Nanobody substitutions against Factor VIII intron 22 protein

The target was Factor VIII intron 22 protein from Entelegynae.

Target sequence: MYLEVGQSLRQLSRIKESIPYFLKAAELHRSCALSYINDIKQISDCRVVTGDYDGALNILTEIQTIAEKEGYKENGERIGAFTEILNEVEVTRILLLLLLQPPKYKLNPEHAKLLDRYANMDIEPVDYIDEDLYLLIQSLMIAIEERNESALLHLERDIWPKLNGQQNDILNEILKKYRDYALILPID

Starting nanobody, numbered sequentially along the chain: QVQLVESGGGLVQAGGSLRLSCAASGSIRSAKLMGWYRQAPGKQRELVATIILQVITKYADSVKGRFTISRDNAKNTVYLQMNSLKPEDTAVYYCRHRRRRRSKRNIYWGQGTQVTVSS

The predicted pose of the binder on its target:
Amino acid sequence: MYLEVGQSLRQLSRIKESIPYFLKAAELHRSCALSYINDIKQISDCRVVTGDYDGALNILTEIQTIAEKEGYKENGERIGAFTEILNEVEVTRILLLLLLQPPKYKLNPEHAKLLDRYANMDIEPVDYIDEDLYLLIQSLMIAIEERNESALLHLERDIWPKLNGQQNDILNEILKKYRDYALILPID
Amino acid sequence: QVQLVESGGGLVQAGGSLRLSCAASGSIRSAKLMGWYRQAPGKQRELVATIILQVITKYADSVKGRFTISRDNAKNTVYLQMNSLKPEDTAVYYCRHRRRRRSKRNIYWGQGTQVTVSS
Repeated sequence: MYLEVGQSLRQLSRIKESIPYFLKAAELHRSCALSYINDIKQISDCRVVTGDYDGALNILTEIQTIAEKEGYKENGERIGAFTEILNEVEVTRILLLLLLQPPKYKLNPEHAKLLDRYANMDIEPVDYIDEDLYLLIQSLMIAIEERNESALLHLERDIWPKLNGQQNDILNEILKKYRDYALILPID
Repeated sequence: QVQLVESGGGLVQAGGSLRLSCAASGSIRSAKLMGWYRQAPGKQRELVATIILQVITKYADSVKGRFTISRDNAKNTVYLQMNSLKPEDTAVYYCRHRRRRRSKRNIYWGQGTQVTVSS
């Protein structure tokens, strides 16, 4: 009931009105990790759409914590549904961090750890992240740091097919910070 | 298994130049990361320069503007051009590749070549 009403409000572009319904659905699903994650992921999506990127990051970090706690079988093997959740959550988190560019003093330990993992050329990606995407995101970080507009254009083309719609919207917001490239449209 | 062989090290006066070569036993087009590391006596090995996905280069702050990494895919060789050398550049320089993962091992190191910069 509440989840379906929230989803209907989202489809009607009544984004802020949908959030209380997703919160209620999450409360009712608190004993089932997958249902709870699905509900609060709706809230994260709404917050991205309304430009509340810090609020979205907080939810995605909570999802990561739950997935790491609940997402393993007794034998230590990851439950398959959590692999896809962890992939989407990590990619969205790193893109939001690249968009927000928080100063060191505002950077909580979980965000700092994620940024450090992508900045270090000696660390391999976690098993739920594609190696090519990991290297592309590392390259994106370098291109942003150096303000390399030519590299950003090249990277966007290669990154775009590996991202979902929301993640590509975040990527576009990152790239808007480089005024000249606003005239360069994705060819695909 | 890929083998990497460094060459071009030696003794040079401060302000001088050296060019290091890293010859690979197979095609370097499959390498995702290619780079140079160095280890001075009593210090940890550190990244000097890297090429990412054949396109993006990154340098340690201490060598920016003085060192240039490049590649020759036809010769399966990665180079490090080192200009304006300083005594603090003295170290063993190691070549490292990370290749497409097709097994558990995808990272390869060379044996190292000594660079000594005298004042």

All structures and binding outcomes here were computed, not measured.

The first design made the substitution Ile52Ser in the nanobody's CDR2, where isoleucine rested against target Met121 and Leu135. Predicted binding was much weaker than for the starting sequence, which served as the reference. No reliable binding pose emerged, probably because a small polar serine could not cover these greasy side chains.

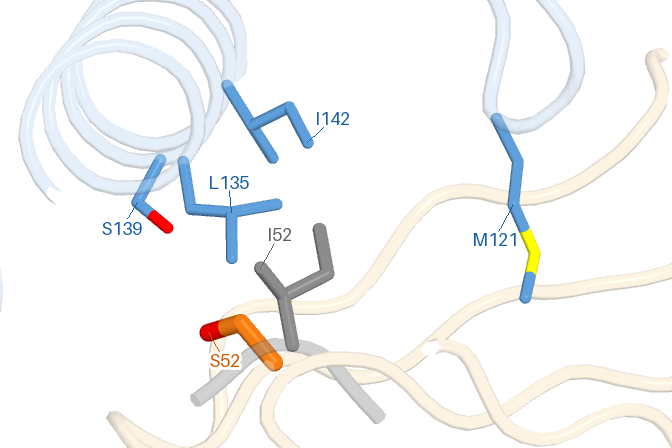
Ile52Ser near target Met121 and Leu135, with the old side chain gray, the new one orange and target residues blue. In every panel, a dashed line is a polar contact in that particular model; the description keeps to bonds found in a majority of the models.

Ile107Asp changed a CDR3 residue that only grazed target Glu124. This design had weaker predicted binding and could not be placed with confidence. Repulsion from the glutamate was possible, but so was the loss of a hydrophobic side chain supporting the loop.

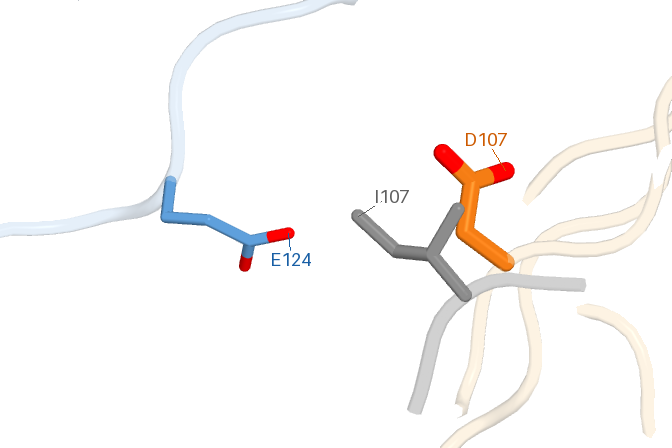
Ile107Asp beside target Glu124.

Arg98Glu reversed the charge of a CDR3 residue that hydrogen-bonded to the backbone of target Ile123. Predicted binding became far weaker, with no dependable pose. Glutamate cannot donate that hydrogen bond, and it likely clashed in charge with nearby target Glu124 and Glu131.

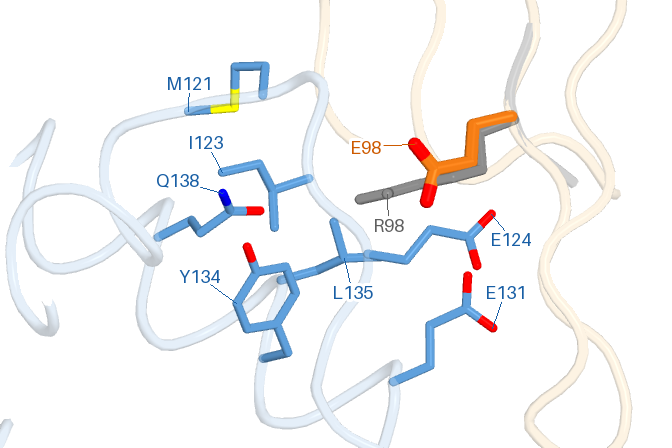
Arg98Glu laid onto the reference pose, near target Ile123, Glu124 and Glu131.

Leu53Val shortened a CDR2 side chain lying against target Leu135 and Leu136. The result was weaker predicted binding and an uncertain pose. Valine stayed hydrophobic but may have lacked the reach to meet both leucines on the target helix.

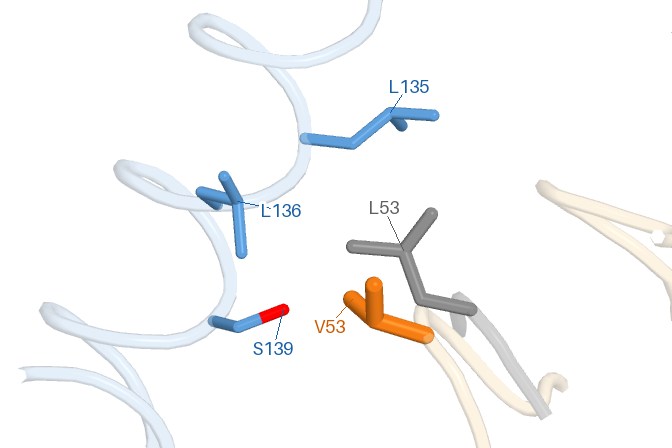
Leu53Val with target Leu135, Leu136 and Ser139.

In CDR1, Leu33Val replaced a residue in marginal contact with target Met121 and Leu135. Predicted binding was stronger, and this design became the reference. Val33 sat against Leu135, while nanobody Arg98 gained a salt bridge to target Glu124. The more compact side chain may have let the neighboring loops settle closer.

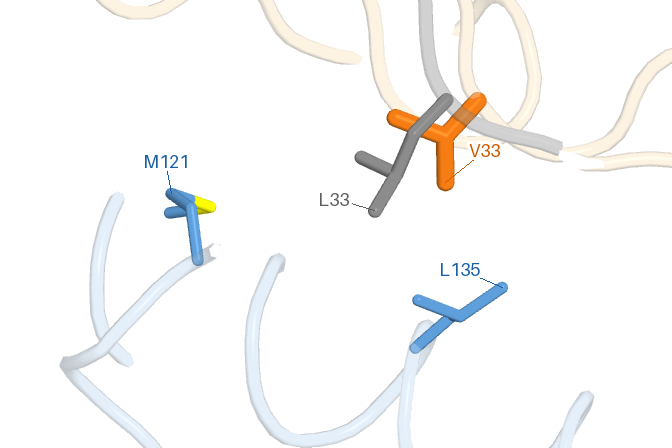
Leu33Val next to target Met121 and Leu135.

The next design combined Ile56Val in CDR2 with Arg102Asp in CDR3. Ile56 touched target Ser139, Ile142 and Ala143, whereas Arg102 had no lasting target contact. The pair made predicted binding much stronger, and both were carried into the new reference. Val56 kept Ser139 and Ile142, and Asp102 stayed off the target. Nanobody Val55 now met target Ala151, and Lys58 hydrogen-bonded to the backbone of target Ala119. CDR2 may have seated better, or CDR3 may have benefited from less crowded positive charge, but neither substitution was tested alone.

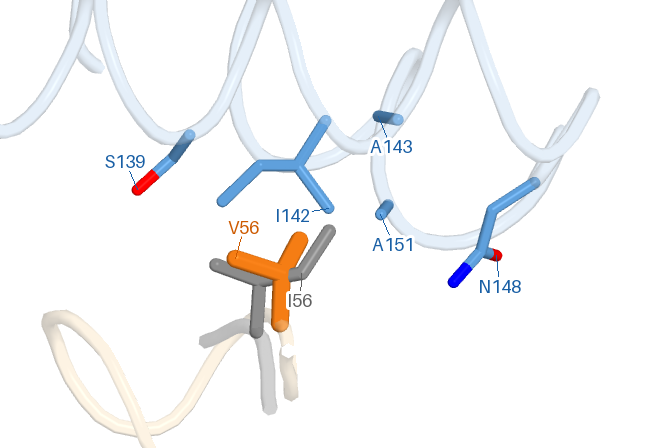
Ile56Val with target Ser139, Ile142 and Ala143.

Arg96Val altered a CDR3 residue that, in this reference, just brushed target Met121. Predicted binding came out far weaker. Val96 and nanobody Val33, Tyr37 and Arg98 all engaged Met121, but Ile52 lost its contact there and Arg98 lost its salt bridge to Glu124. The interface apparently rearranged around the methionine at the expense of more useful interactions.

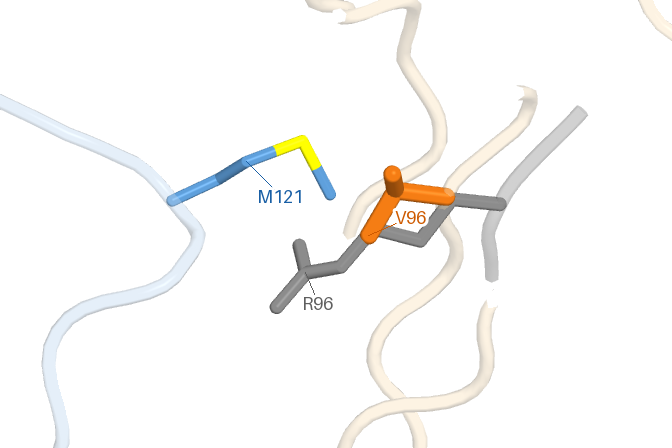
Arg96Val beside target Met121.

Lys58Val in CDR2 came together with Arg101Tyr in CDR3. Lys58 bonded to the backbone of target Ala119 and leaned on Ile142, while Arg101 had no persistent partner. Much weaker binding was predicted, without a trustworthy pose. Valine lacked both lysine's length and its amino group, a plausible cause, though the effect of Tyr101 could not be separated.

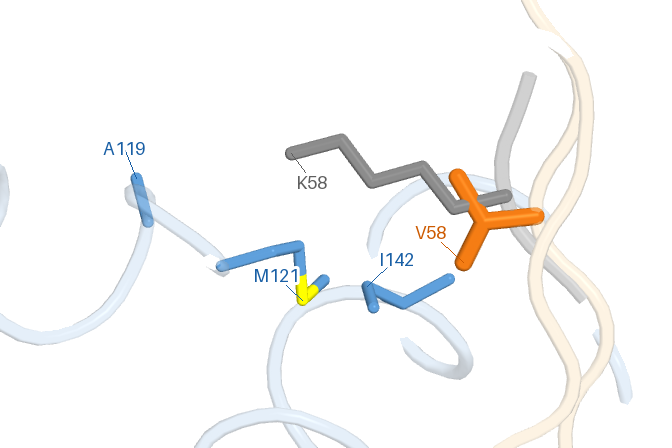
Lys58Val near target Ala119, Met121 and Ile142.

Leu53Pro and Val55Ala changed CDR2 residues that covered, respectively, target Leu135 and Leu136, and target Ala151, His154 and Leu155. Predicted binding was far weaker, and the pose was unresolved. Both substitutions removed hydrophobic bulk, and proline may also have distorted the loop, so either could have been responsible.

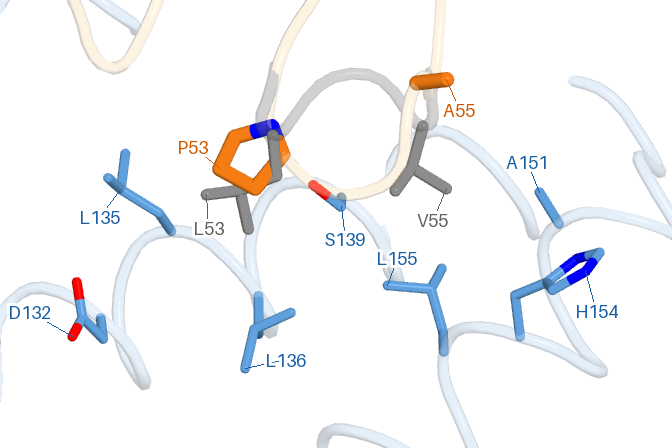
Leu53Pro and Val55Ala with target Leu135, Leu136, Ala151, His154 and Leu155.

Val55Ile added a carbon to the side chain facing target Ala151, His154 and Leu155. With stronger predicted binding, this design took over as the reference. Ile55 kept the same partners and presumably filled the space among them more fully, although nanobody Lys58 lost its hydrogen bond to Ala119.

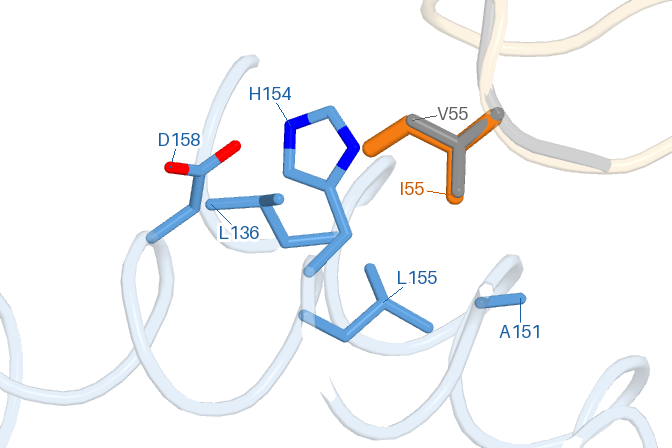
Val55Ile with target Ala151, His154 and Leu155.

Leu53Gly removed the side chain resting on target Leu135 and Leu136. Predicted binding turned much weaker, and no convincing pose was found. Glycine would have left the leucines uncovered and loosened the loop, consistent with the milder loss seen with valine.

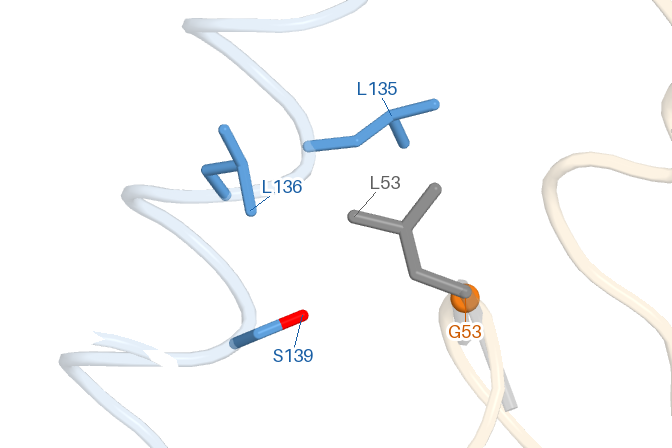
Leu53Gly near target Leu135, Leu136 and Ser139.

Ile107Lys put a positive charge where isoleucine skimmed target Glu124. This gave far weaker predicted binding. Lys107 found no steady partner, and neighboring Asn106 lost its hydrogen bond to target Glu131. Since both charges fared poorly here, isoleucine more likely mattered for the shape of CDR3 than for any direct contact.

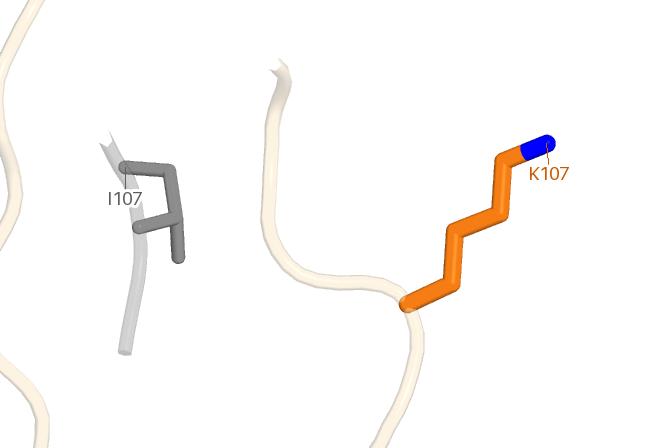
Ile107Lys, with the reference laid onto the new pose and no target residue close enough to draw.

Lys58Glu reversed the charge of a side chain that now lay along target Met121 and Ile142. Binding was predicted to be much weaker, with no reliable placement. The shorter glutamate probably offered these residues less hydrocarbon, and its charge was poorly suited to a largely acidic surface.

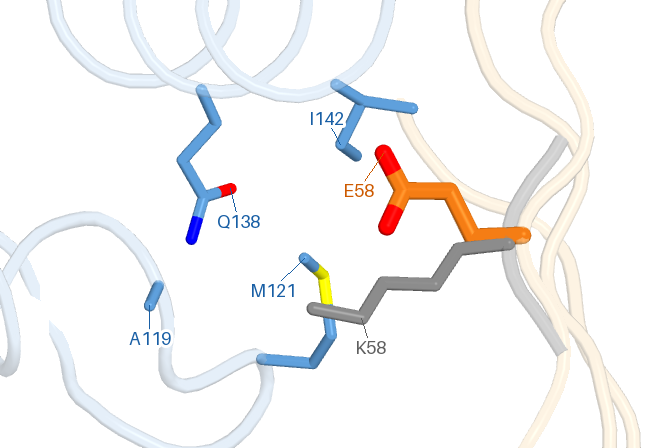
Lys58Glu laid onto the reference pose, near target Met121 and Ile142.

Thr50Arg enlarged a CDR2 residue that sat against target Met121. Predicted binding was weaker. Arg50 made only glancing contact with Met121 and Asp122, and nanobody Leu47 and Lys58 both came away from Met121. Lys58 gained a salt bridge to target Glu145, which apparently did not make up for the disturbed packing.

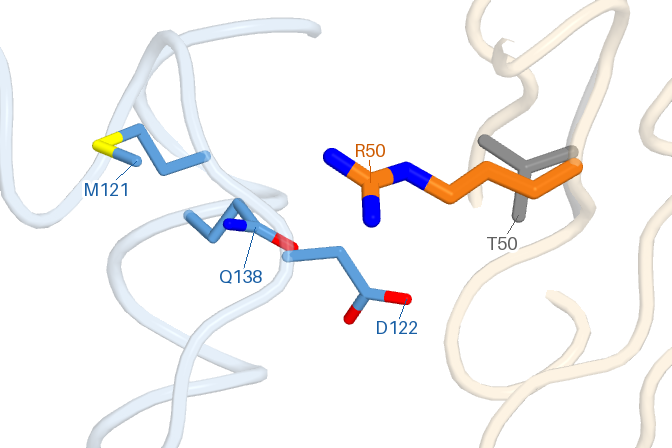
Thr50Arg with target Met121, Asp122 and Gln138.

Ile52Ala trimmed the side chain spanning target Met121 and Leu135 to a methyl group. The design had far weaker predicted binding and no credible pose. Because nonpolar alanine fared poorly just as serine had, lost bulk was the likely common cause.

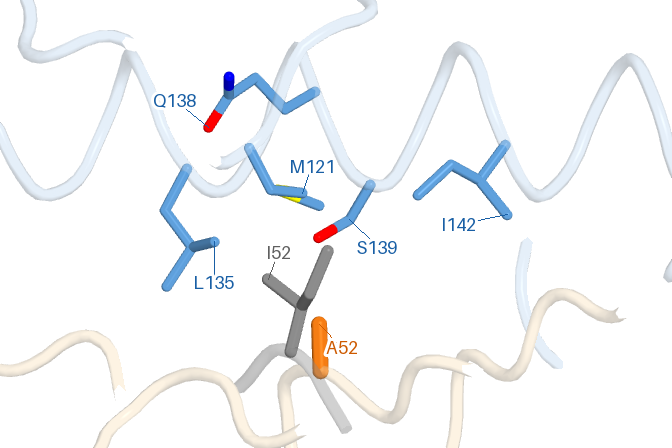
Ile52Ala near target Met121 and Leu135.

Lys58Ser placed a short, neutral residue where lysine touched target Met121 and Ile142. Predicted binding was again much weaker. Ser58 scarcely reached Ile142. Nanobody Lys64 gained a salt bridge to target Glu146, but Lys32 lost its bridge to Glu131, and Arg98 lost those to Glu124 and Glu131. Lysine's long, positively tipped chain may have helped orient the whole nanobody.

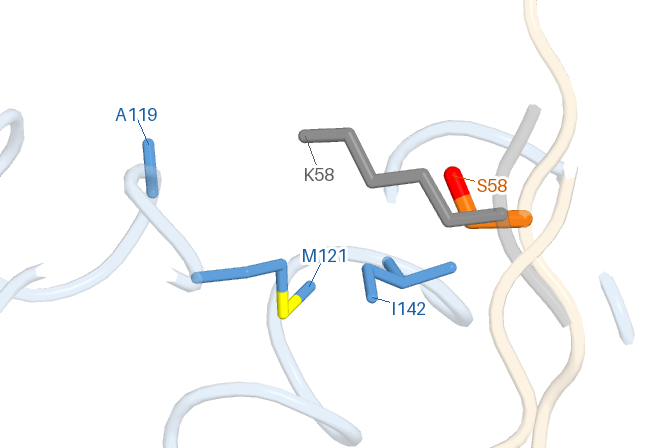
Lys58Ser with target Ala119, Met121 and Ile142.

Leu53Ile was paired with Ile107Asp, changing the residues that covered target Leu135 and Leu136 and lightly touched Glu124, respectively. Together they gave far weaker predicted binding. Ile53 kept both leucines and added Ser139, while Asp107 had no stable contact. New contacts linked nanobody Ile52, Lys58 and Arg96 to target Gln138, Ala119 and Asp122, respectively, but Lys32, Arg98 and Asn106 all let go of Glu131. Ile107Asp had been unfavorable alone in an earlier background, making it a suspect, though Ile53 may have contributed.

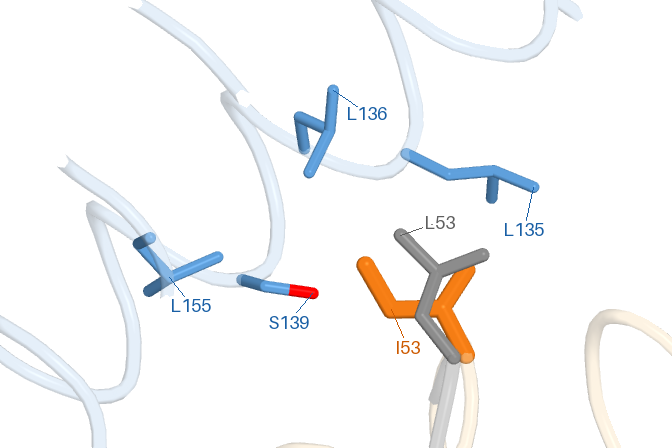
Leu53Ile with target Leu135, Leu136 and Ser139.

The best design overall was the reference carrying Leu33Val, Val55Ile, Ile56Val and Arg102Asp. Its predicted binding was much stronger than that of the starting nanobody, and its modelled interface was confident.

Final sequence: QVQLVESGGGLVQAGGSLRLSCAASGSIRSAKVMGWYRQAPGKQRELVATIILQIVTKYADSVKGRFTISRDNAKNTVYLQMNSLKPEDTAVYYCRHRRRRDSKRNIYWGQGTQVTVSS

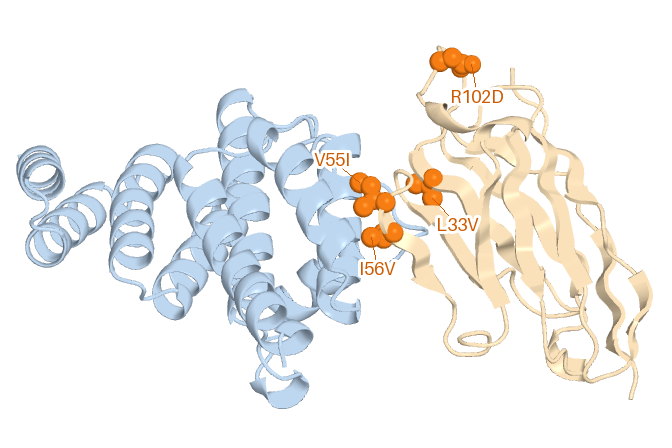
The final complex, with the target pale blue, the nanobody pale orange and the side chains that differ from the start as orange spheres.

Overall, the predictions favored well-fitted hydrophobic side chains, mostly from CDR2, against the target's helices and Met121. These were Ile52 across Met121 and Leu135, Leu53 on Leu135 and Leu136, and Ile55 against Ala151, His154 and Leu155. Compact residues suited other spots: Val33 on Leu135, Thr50 beside Leu47 on Met121, and Val56 on Ser139 and Ile142, although Val56 was only tested together with Asp102. Position 58 favored the long lysine lying along Met121 and Ile142.

Around that patch, the predictions favored positive charges and hydrogen-bond donors facing the target's acidic residues. Nanobody Lys32 paired with Glu131 and Asp132, Arg98 with Glu124 and Glu131, Asn106 with Glu131, and Tyr37 with Asp122. Arg96 and Ile107 were worth keeping despite little direct contact. The changes to avoid were shrinking positions 52, 53 or 58, placing an acid at 58 or 98, crowding position 50 with arginine, and putting either charge at 107. New contacts elsewhere did not rescue predicted binding in designs that lost their hold on Glu124 or Glu131.